# Tuning a minibinder against a putative dihydrofolate reductase

The starting design is a 71-residue minibinder that lays two helices and an N-terminal loop against its target, a putative dihydrofolate reductase.

Target sequence: MISLHFAVGSAGEFGLNGKLPWGSIPKELETFWKGLKSEKPNHIVMGRNTFNSLPKAVIDRLKELSALKVVDLERELTPKENTKLLYDTLTSLGGKVAVIGGAFILNTILTNMIELVDKMYISVMHLSMVNPRTMSYEPMKADTYLDMAQLNFIFDNLAHRRTIVEVDSEFTSMIMEMQ

Starting binder: GKTTFEGKNIEKIIKALENLFSQMDLVIDYIEELINSEDADSPENQEHLSNAIEELKFLASIAADLIELLQ

Computed backbone of the complex, before any changes:
């Protein structure tokens, strides 16, 4: 039983230089921790790049909740081979598995392994900026994205139940049950 | 799908909806700019257009969920 836990901008924004594109929103971070704690996972899974980018205090807090599994995907492998590596890793873990990132791992699961996912804990950031020079829409700066077409497909066709757990001017958080 | 929310705060929901609709208006304006640009047919602008349409769908889906909570 796998749960996904992530925050995403409305255009799929996920990361910027190893950090969140919107910076830090304490109420959203509180909601993230609450979701992990309520899931009570046996393992928390993340990619190597995500592990390396997180502050030590965050890693320590994750370890207090669960055993950590860091996944090393390889550029020399084909996408299919890396997908199999991730699949074998996720299916070899016992109990509840919570996946928290990064974008490549999340996109791989969303595209190729959605049948393994029991729940998704999602915060949607509804932030945008207007460029003051042009007076036109300026997308949030990001260098890492989630596949929004796939997320929309899942929202429209695969999610059984959605529970909104937090509403704020800057974000909406929900639990999606995938049965 | 079915949408539920514990501990409703109607003021927060309305404020979030105002922000979502404002953002949707901005995305719509951006789509119009892409369609009307000299580069409209370029691979880069077609990718931007596709992404903006998906963003609009996503925002609309969240707004619909919040509207359902008010009913």
């Amino acid at each position: 039983m796998i749960s996904l836990h992530f925050a995403v901008g409305s255009a799929g924004e996920f990361g910027l230089n190893g950090k969140l594109p919107w910076g830090s929103i304490p109420k959203e971070l509180e909601t993230f921790w609450k979701g992990l704690k309520s899931e009570k996972p046996n393992h928390i899974v993340m990619g190597r790049n995500t592990f390396n980018s997180l502050p030590k205090a965050v890693i320590d807090r994750l370890k207090e909740l669960s055993a950590l599994k860091v996944v090393d995907l390889e550029r020399e492998l084909t996408p299919k081979e890396n997908t199999k590596l991730l699949y074998d890793t996720l299916t070899s873990l016992g109990g509840k598995v919570a996946v928290i990132g990064g974008a490549f791992i999340l996109n791989t699961i969303l595209t190729n392994m959605i049948e393994l996912v029991d729940k998704m804990y999602i915060s949607v950031m509804h932030l945008s900026m207007v460029n003051p020079r042009t007076m036109s829409y300026e997308p949030m700066k990001a260098d890492t994205y989630l596949d929004m077409a796939q997320l929309n497909f899942i929202f429209d066709n695969l999610a059984h139940r959605r529970t909104i757990v937090e509403v704020d001017s800057e974000f909406t958080s929900m639990i999606m049950e995938m049965q | 799908g079915k949408t539920t929310f514990e501990g409703k705060n109607i003021e927060k929901i309305i404020k979030a909806l105002e922000n979502l609709f404002s953002q949707m208006d901005l995305v719509i304006d951006y789509i119009e700019e892409l369609i009307n640009s000299e580069d409209a047919d370029s691979p880069e602008n077609q990718e931007h257009l596709s992404n903006a349409i998906e963003e609009l769908k996503f925002l609309a889906s969240i707004a619909a969920d919040l509207i359902e909570l008010l009913q």

All structures here are computed, as is each verdict on binding; nothing is measured.

Residues numbered above 100 are the target's, and lower numbers are the binder's unless marked otherwise. The loop makes backbone hydrogen bonds with the target strand carrying Arg162 and Ile164. Helix 1 runs past Val167, His126 and Tyr137, while helix 2 sets Phe58 into a largely hydrophobic pocket around Val124, Met148 and Phe155. Each variant is built from, and compared with, the best design so far, called the parent.

## 1. p.Phe5Tyr/p.Ile13Val/p.Glu54Asp/p.Glu55Asp

Loop residue Phe5 and helix 1's Ile13 both touch Val167. On helix 2, Glu54 hydrogen-bonds to Asn152, and Glu55 to target Ser10 and Tyr137.

The variant ranks worse. Val13 and Asp54 make no steady contact, Tyr5 loses Val167, and Asp55 loses Tyr137. The three shortened side chains may lack reach.

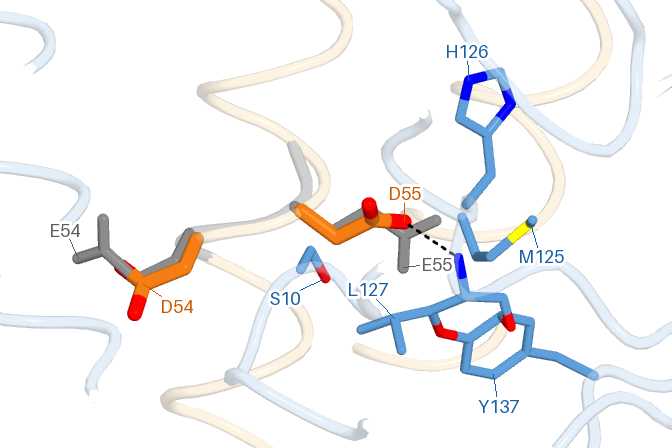
p.Glu55Asp/p.Glu54Asp overlaid near target Ser10, Leu127 and Tyr137, with old side chains gray, new ones orange and target residues blue. Throughout, dashed lines are the polar contacts of just the one model drawn; some don't hold up in repeat predictions, and the text doesn't count them.

## 2. p.Leu66His

Leu66, late in helix 2, rests against Val167. Histidine is predicted to be neutral and is not kept. It retains Val167 and hydrogen-bonds to Thr172, but Lys2 loses its backbone bond to Arg162, so gains and losses may cancel.

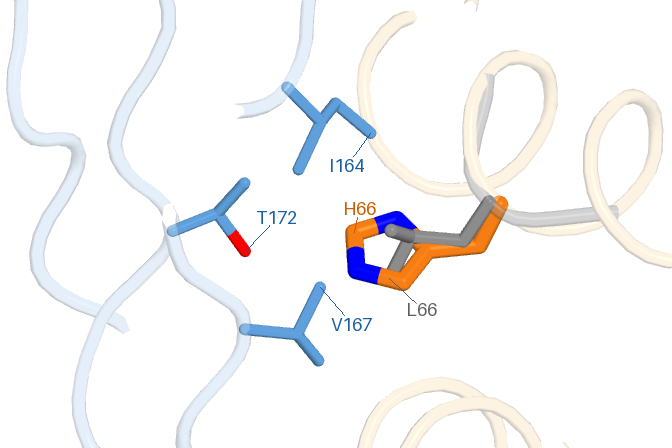
p.Leu66His with target Ile164, Val167 and Thr172.

## 3. p.Leu20Glu

Leu20 in helix 1 lies against His126. Glutamate comes out behind in the prediction. It hydrogen-bonds to that histidine, which probably does not repay the cost of replacing nonpolar packing with a charge.

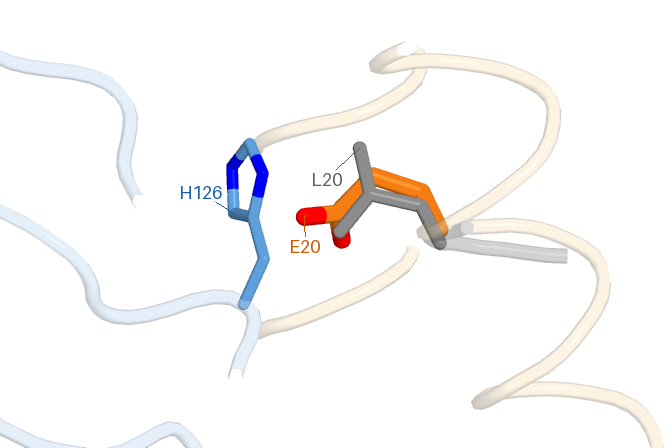
p.Leu20Glu beside target His126.

## 4. p.Lys2Arg/p.Glu54Asp/p.Phe58Met

Lys2 pairs with the Arg162 backbone, Glu54 contacts Ala149 and Asn152, and Phe58 occupies the pocket.

The combination ranks better and becomes the parent. Met58 adds Leu151 and a backbone hydrogen bond with Asn152, while Arg2 and Asp54 each lose a bond. Flexible methionine may fit the pocket better than a rigid ring, though its contribution is not isolated.

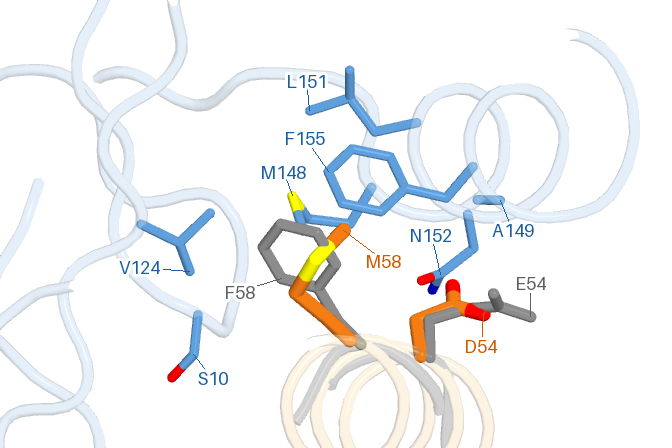
p.Phe58Met/p.Glu54Asp among target Val124, Met148, Leu151, Asn152 and Phe155.

## 5. p.Phe5Met

In this parent, Phe5 has no stable hold on the target. Methionine is expected to help and is carried forward. It lies across Ile164, Glu166 and Val167, suggesting that a pliable hydrophobic chain follows this strand more easily.

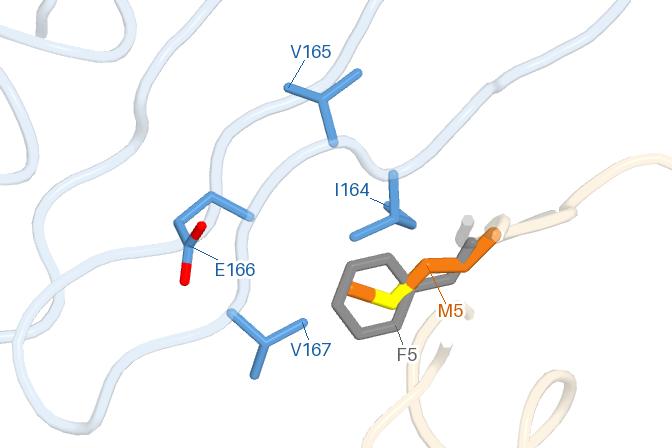
p.Phe5Met along target Ile164 to Val167.

## 6. p.Leu20Gln

Leu20 still leans on His126. With glutamine there, the design ranks worse. The His126 contact survives, but Ile13 loses Val167 and Asn19 its bond to Ser169. Since glutamate also fell behind, polarity seems the likelier problem than charge alone.

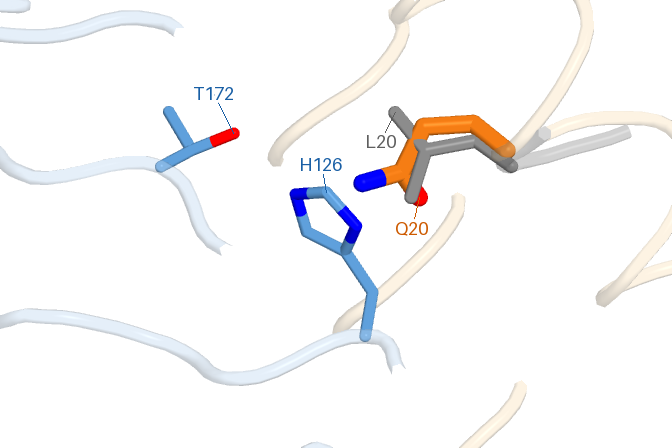
p.Leu20Gln with target His126 and Thr172.

## 7. p.Asp54Leu/p.Met58Leu/p.Ile62Ala

Along helix 2, Asp54 meets Ala149 and Asn152, Met58 fills the pocket, and Ile62 covers Val124 and Thr172.

The prediction is strongly deleterious, with no reliable placement of the binder. Branching at 58 and lost bulk at 62 could both spoil the packing.

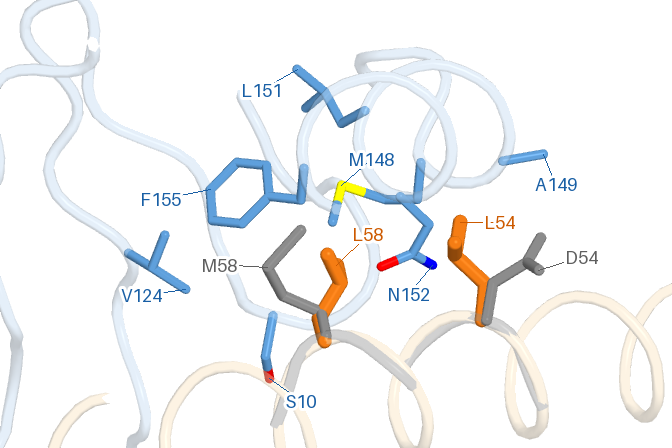
p.Met58Leu/p.Asp54Leu laid onto the parent's pose, near target Val124, Met148, Asn152 and Phe155.

## 8. p.Thr3Arg/p.Lys15Met/p.Lys57Ser/p.Leu66Glu

Loop residue Thr3 touches Ile164 and Leu66 touches Val167, while the helical Lys15 and Lys57 graze Ser169 and Asn152, respectively.

This variant ranks far worse, and its position on the target is uncertain. A carboxylate against Val167 is one suspect among the four mutations.

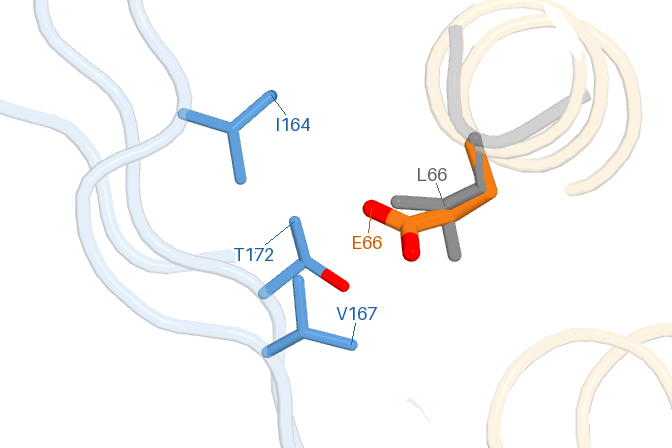
p.Leu66Glu laid onto the parent's pose, beside target Ile164, Val167 and Thr172.

## 9. p.Ala16Leu/p.Glu55Tyr/p.Leu69Phe

Ala16 in helix 1 brushes His126 and residues 167 to 169. Glu55 bonds to target Ser10 and Tyr137, and Leu69, near the C terminus, meets Ile164.

The variant falls far behind in the prediction, leaving no trustworthy contacts to inspect. All three side chains grow, so crowding is plausible.

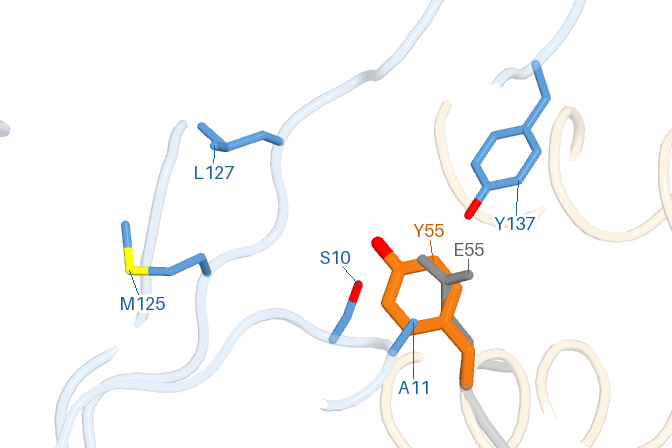
p.Glu55Tyr laid onto the parent's pose, near target Ser10, Ala11 and Tyr137.

## 10. p.Glu6Ile

Glu6 sits in the loop without a steady target partner. The mutation is expected to hurt. Isoleucine finds no partner either, and Arg2 and Thr4 lose their backbone bonds to the strand, hinting at an indirect effect on loop shape.

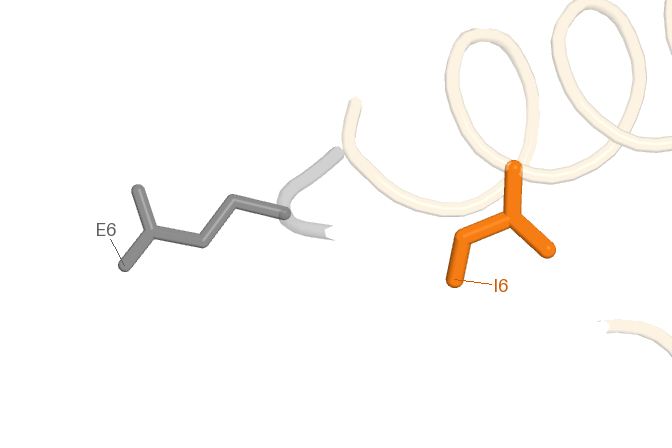
p.Glu6Ile, with the parent laid onto the new pose and no target residue close enough to draw.

## 11. p.Val27Ile

Val27 in helix 1 sits against Tyr137. Isoleucine ranks about the same, so valine stays. The contact persists while Leu26 loses its own with that ring, and the extra carbon apparently buys nothing.

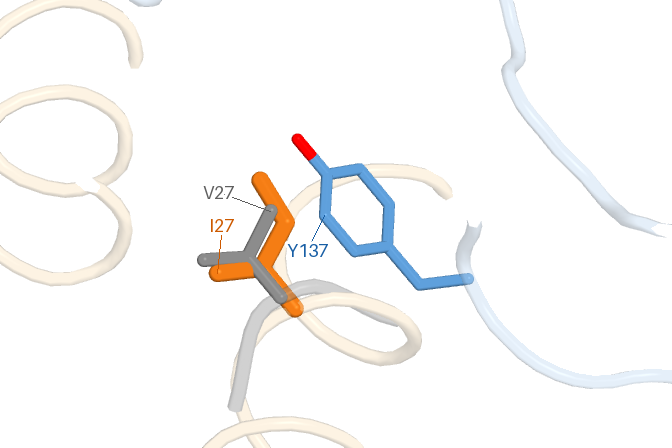
p.Val27Ile against target Tyr137.

## 12. p.Gly1Leu/p.Ala16Val/p.Leu26Phe/p.Asp54Glu

Gly1 has no steady contact, Ala16 skims the target, Leu26 touches Val130 and Tyr137, and Asp54 meets Ala149 and Asn152.

Together the mutations are predicted to be deleterious. Val16 settles against Val167 and Glu54 adds a bond to Asn152, but Phe26 loses Tyr137 and the loop's backbone pairing disappears. Those losses may outweigh the gains.

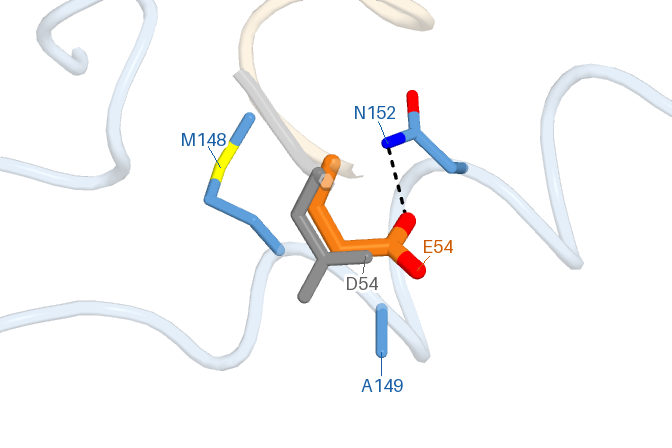
p.Asp54Glu with target Met148, Ala149 and Asn152.

## 13. p.Thr4Ser/p.Met5Lys/p.Val27Ala

Thr4 pairs with the backbone of Arg162 and Ile164, Met5 covers the same strand, and Val27 touches Tyr137.

The result ranks far worse. None of the new residues holds a contact, and Arg2 and Thr3 let go too. Probably the loop and helix 1 anchors weaken together.

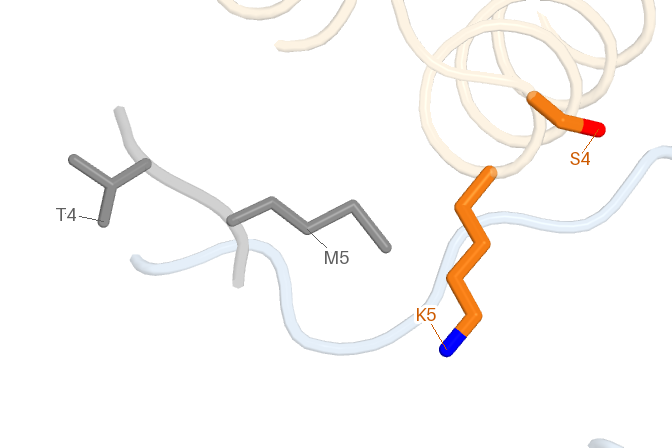
p.Met5Lys/p.Thr4Ser, with the parent laid onto the new pose and no target residue within drawing range.

## 14. p.Gln23Lys/p.Asp54Ser/p.Glu55Ile/p.Leu59Met

Target Ser10 makes hydrogen bonds with helix 1's Gln23 and with Glu55, and touches Leu59. Gln23 also bonds to the Leu127 backbone, while Asp54 lies against Ala149.

These mutations are expected to hurt badly. Lys23 and Ile55 touch the target without hydrogen-bonding, and Ser54 and Met59 hardly reach it. Dismantling the polar network is a likely cause.

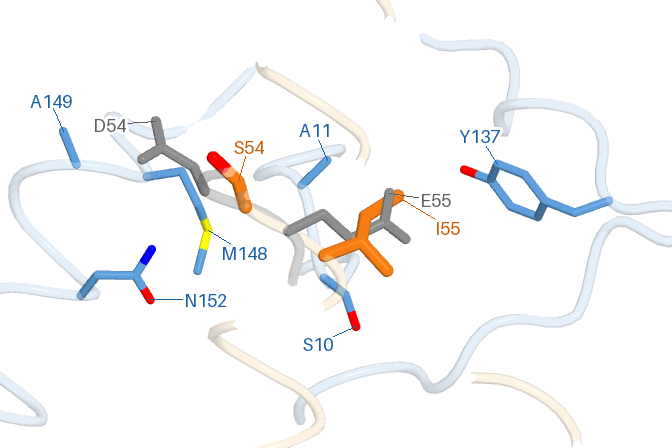
p.Glu55Ile/p.Asp54Ser near target Ser10, Tyr137, Ala149 and Asn152.

## 15. p.Thr3Val/p.Glu6Val/p.Asp54Gln/p.Ser61His

Thr3 touches Ile164, Glu6 lacks a partner, and Asp54 meets Ala149 and Asn152. Ser61 in helix 2 only grazes Phe155, Asp156 and Arg162.

This variant comes out ahead in the prediction and becomes the parent. His61 lies against Asn152 and Phe155 and hydrogen-bonds to Asp156, while Gln54 adds a bond to Asn152. Val3 keeps Ile164, which Val6 brushes. Longer reach from helix 2 may explain the gain, though no mutation is tested alone.

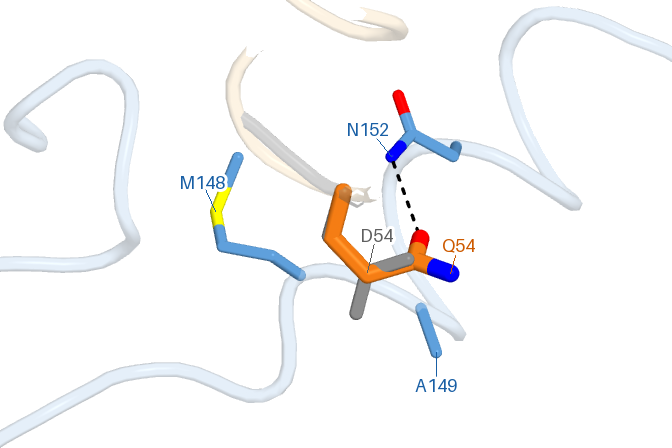
p.Asp54Gln with target Met148, Ala149 and Asn152.

## 16. p.Arg2Val/p.Val3Asp/p.Met5Leu/p.Tyr30Val

Arg2, Val3 and Met5 line the target strand, and Tyr30 in helix 1 meets Tyr137.

The variant ranks worse. Leu5 and Val30 still make contact, but Val2 and Asp3 do not, and Thr4 loses its backbone bonds. Aspartate may be a poor neighbor for hydrophobic Ile164.

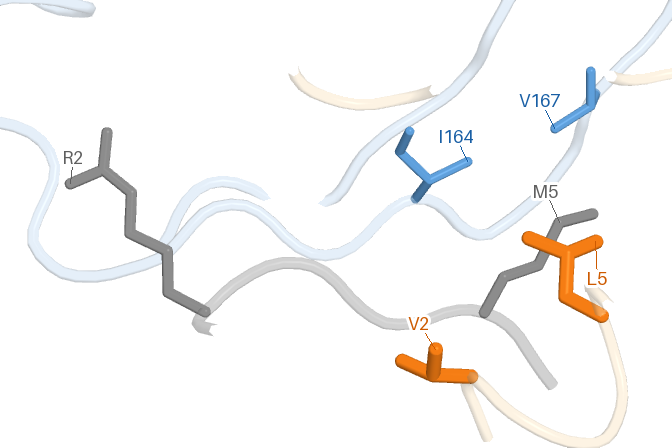
p.Met5Leu/p.Arg2Val near target Ile164 and Val167, with the parent laid onto the new pose.

## 17. p.Val3Ala/p.Met5Leu/p.Asp65His

Val3 and Met5 both touch Ile164, and Asp65 in helix 2 forms a salt bridge with Arg162.

The prediction puts this variant far behind. His65 contacts Phe155, Arg162 and Ile164, but the salt bridge is gone and the loop loses both packing and backbone bonds. The double loss could explain the large drop.

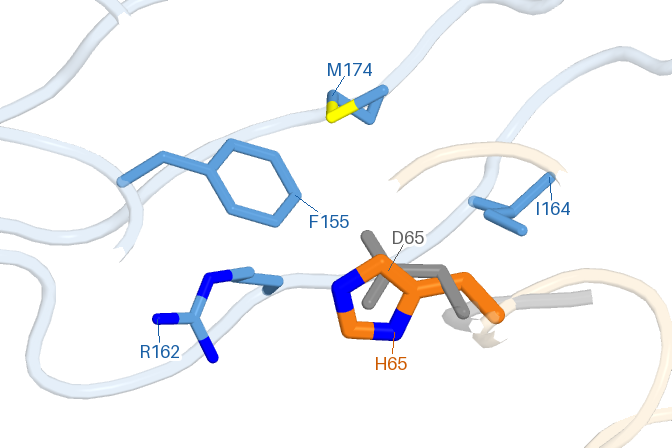
p.Asp65His among target Phe155, Arg162, Ile164 and Met174.

## What this target wants from a binder

The best design is variant 15, which inherits from variants 4 and 5 and ranks far better than the start. Its net mutations are p.Lys2Arg/p.Thr3Val/p.Phe5Met/p.Glu6Val/p.Glu54Gln/p.Phe58Met/p.Ser61His, and its interface is predicted with confidence.

Final binder: GRVTMVGKNIEKIIKALENLFSQMDLVIDYIEELINSEDADSPENQEHLSNAIQELKMLAHIAADLIELLQ

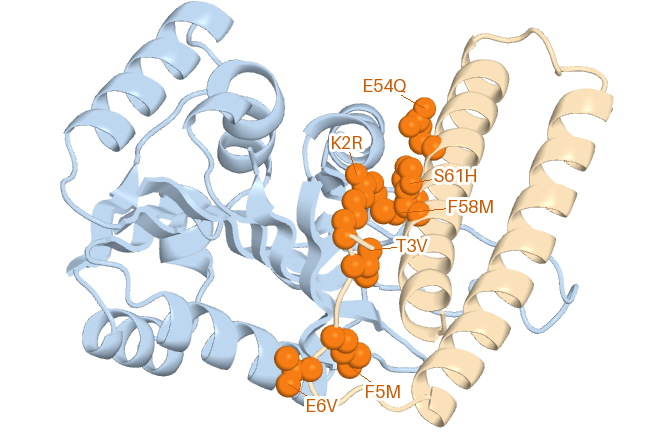
The final complex, with the target pale blue, the binder pale orange and side chains that differ from the start as orange spheres.

The predictions favor a loop whose backbone pairs with Arg162 and Ile164 through positions 2 and 4, with methionine at 5, the one gain shown by a single mutation. Helix 1 does better with leucine at 20 against His126 than with either polar replacement, and accepts valine or isoleucine at 27 against Tyr137.

On helix 2, the favored arrangement has methionine at 58 and isoleucine at 62 for hydrophobic packing, glutamine at 54 and histidine at 61 for hydrogen bonds, and aspartate at 65 opposite Arg162. Glu55 joins Gln23 in bonding to target Ser10. These preferences rest on combined mutations and are less certain individually.

The predictions argue against polar residues at 20 and, more tentatively, against charge at 3, 5 or 66, shrinking 62, or replacing Glu55. They also discourage changes that unpair the loop from the strand, even when new contacts appear elsewhere.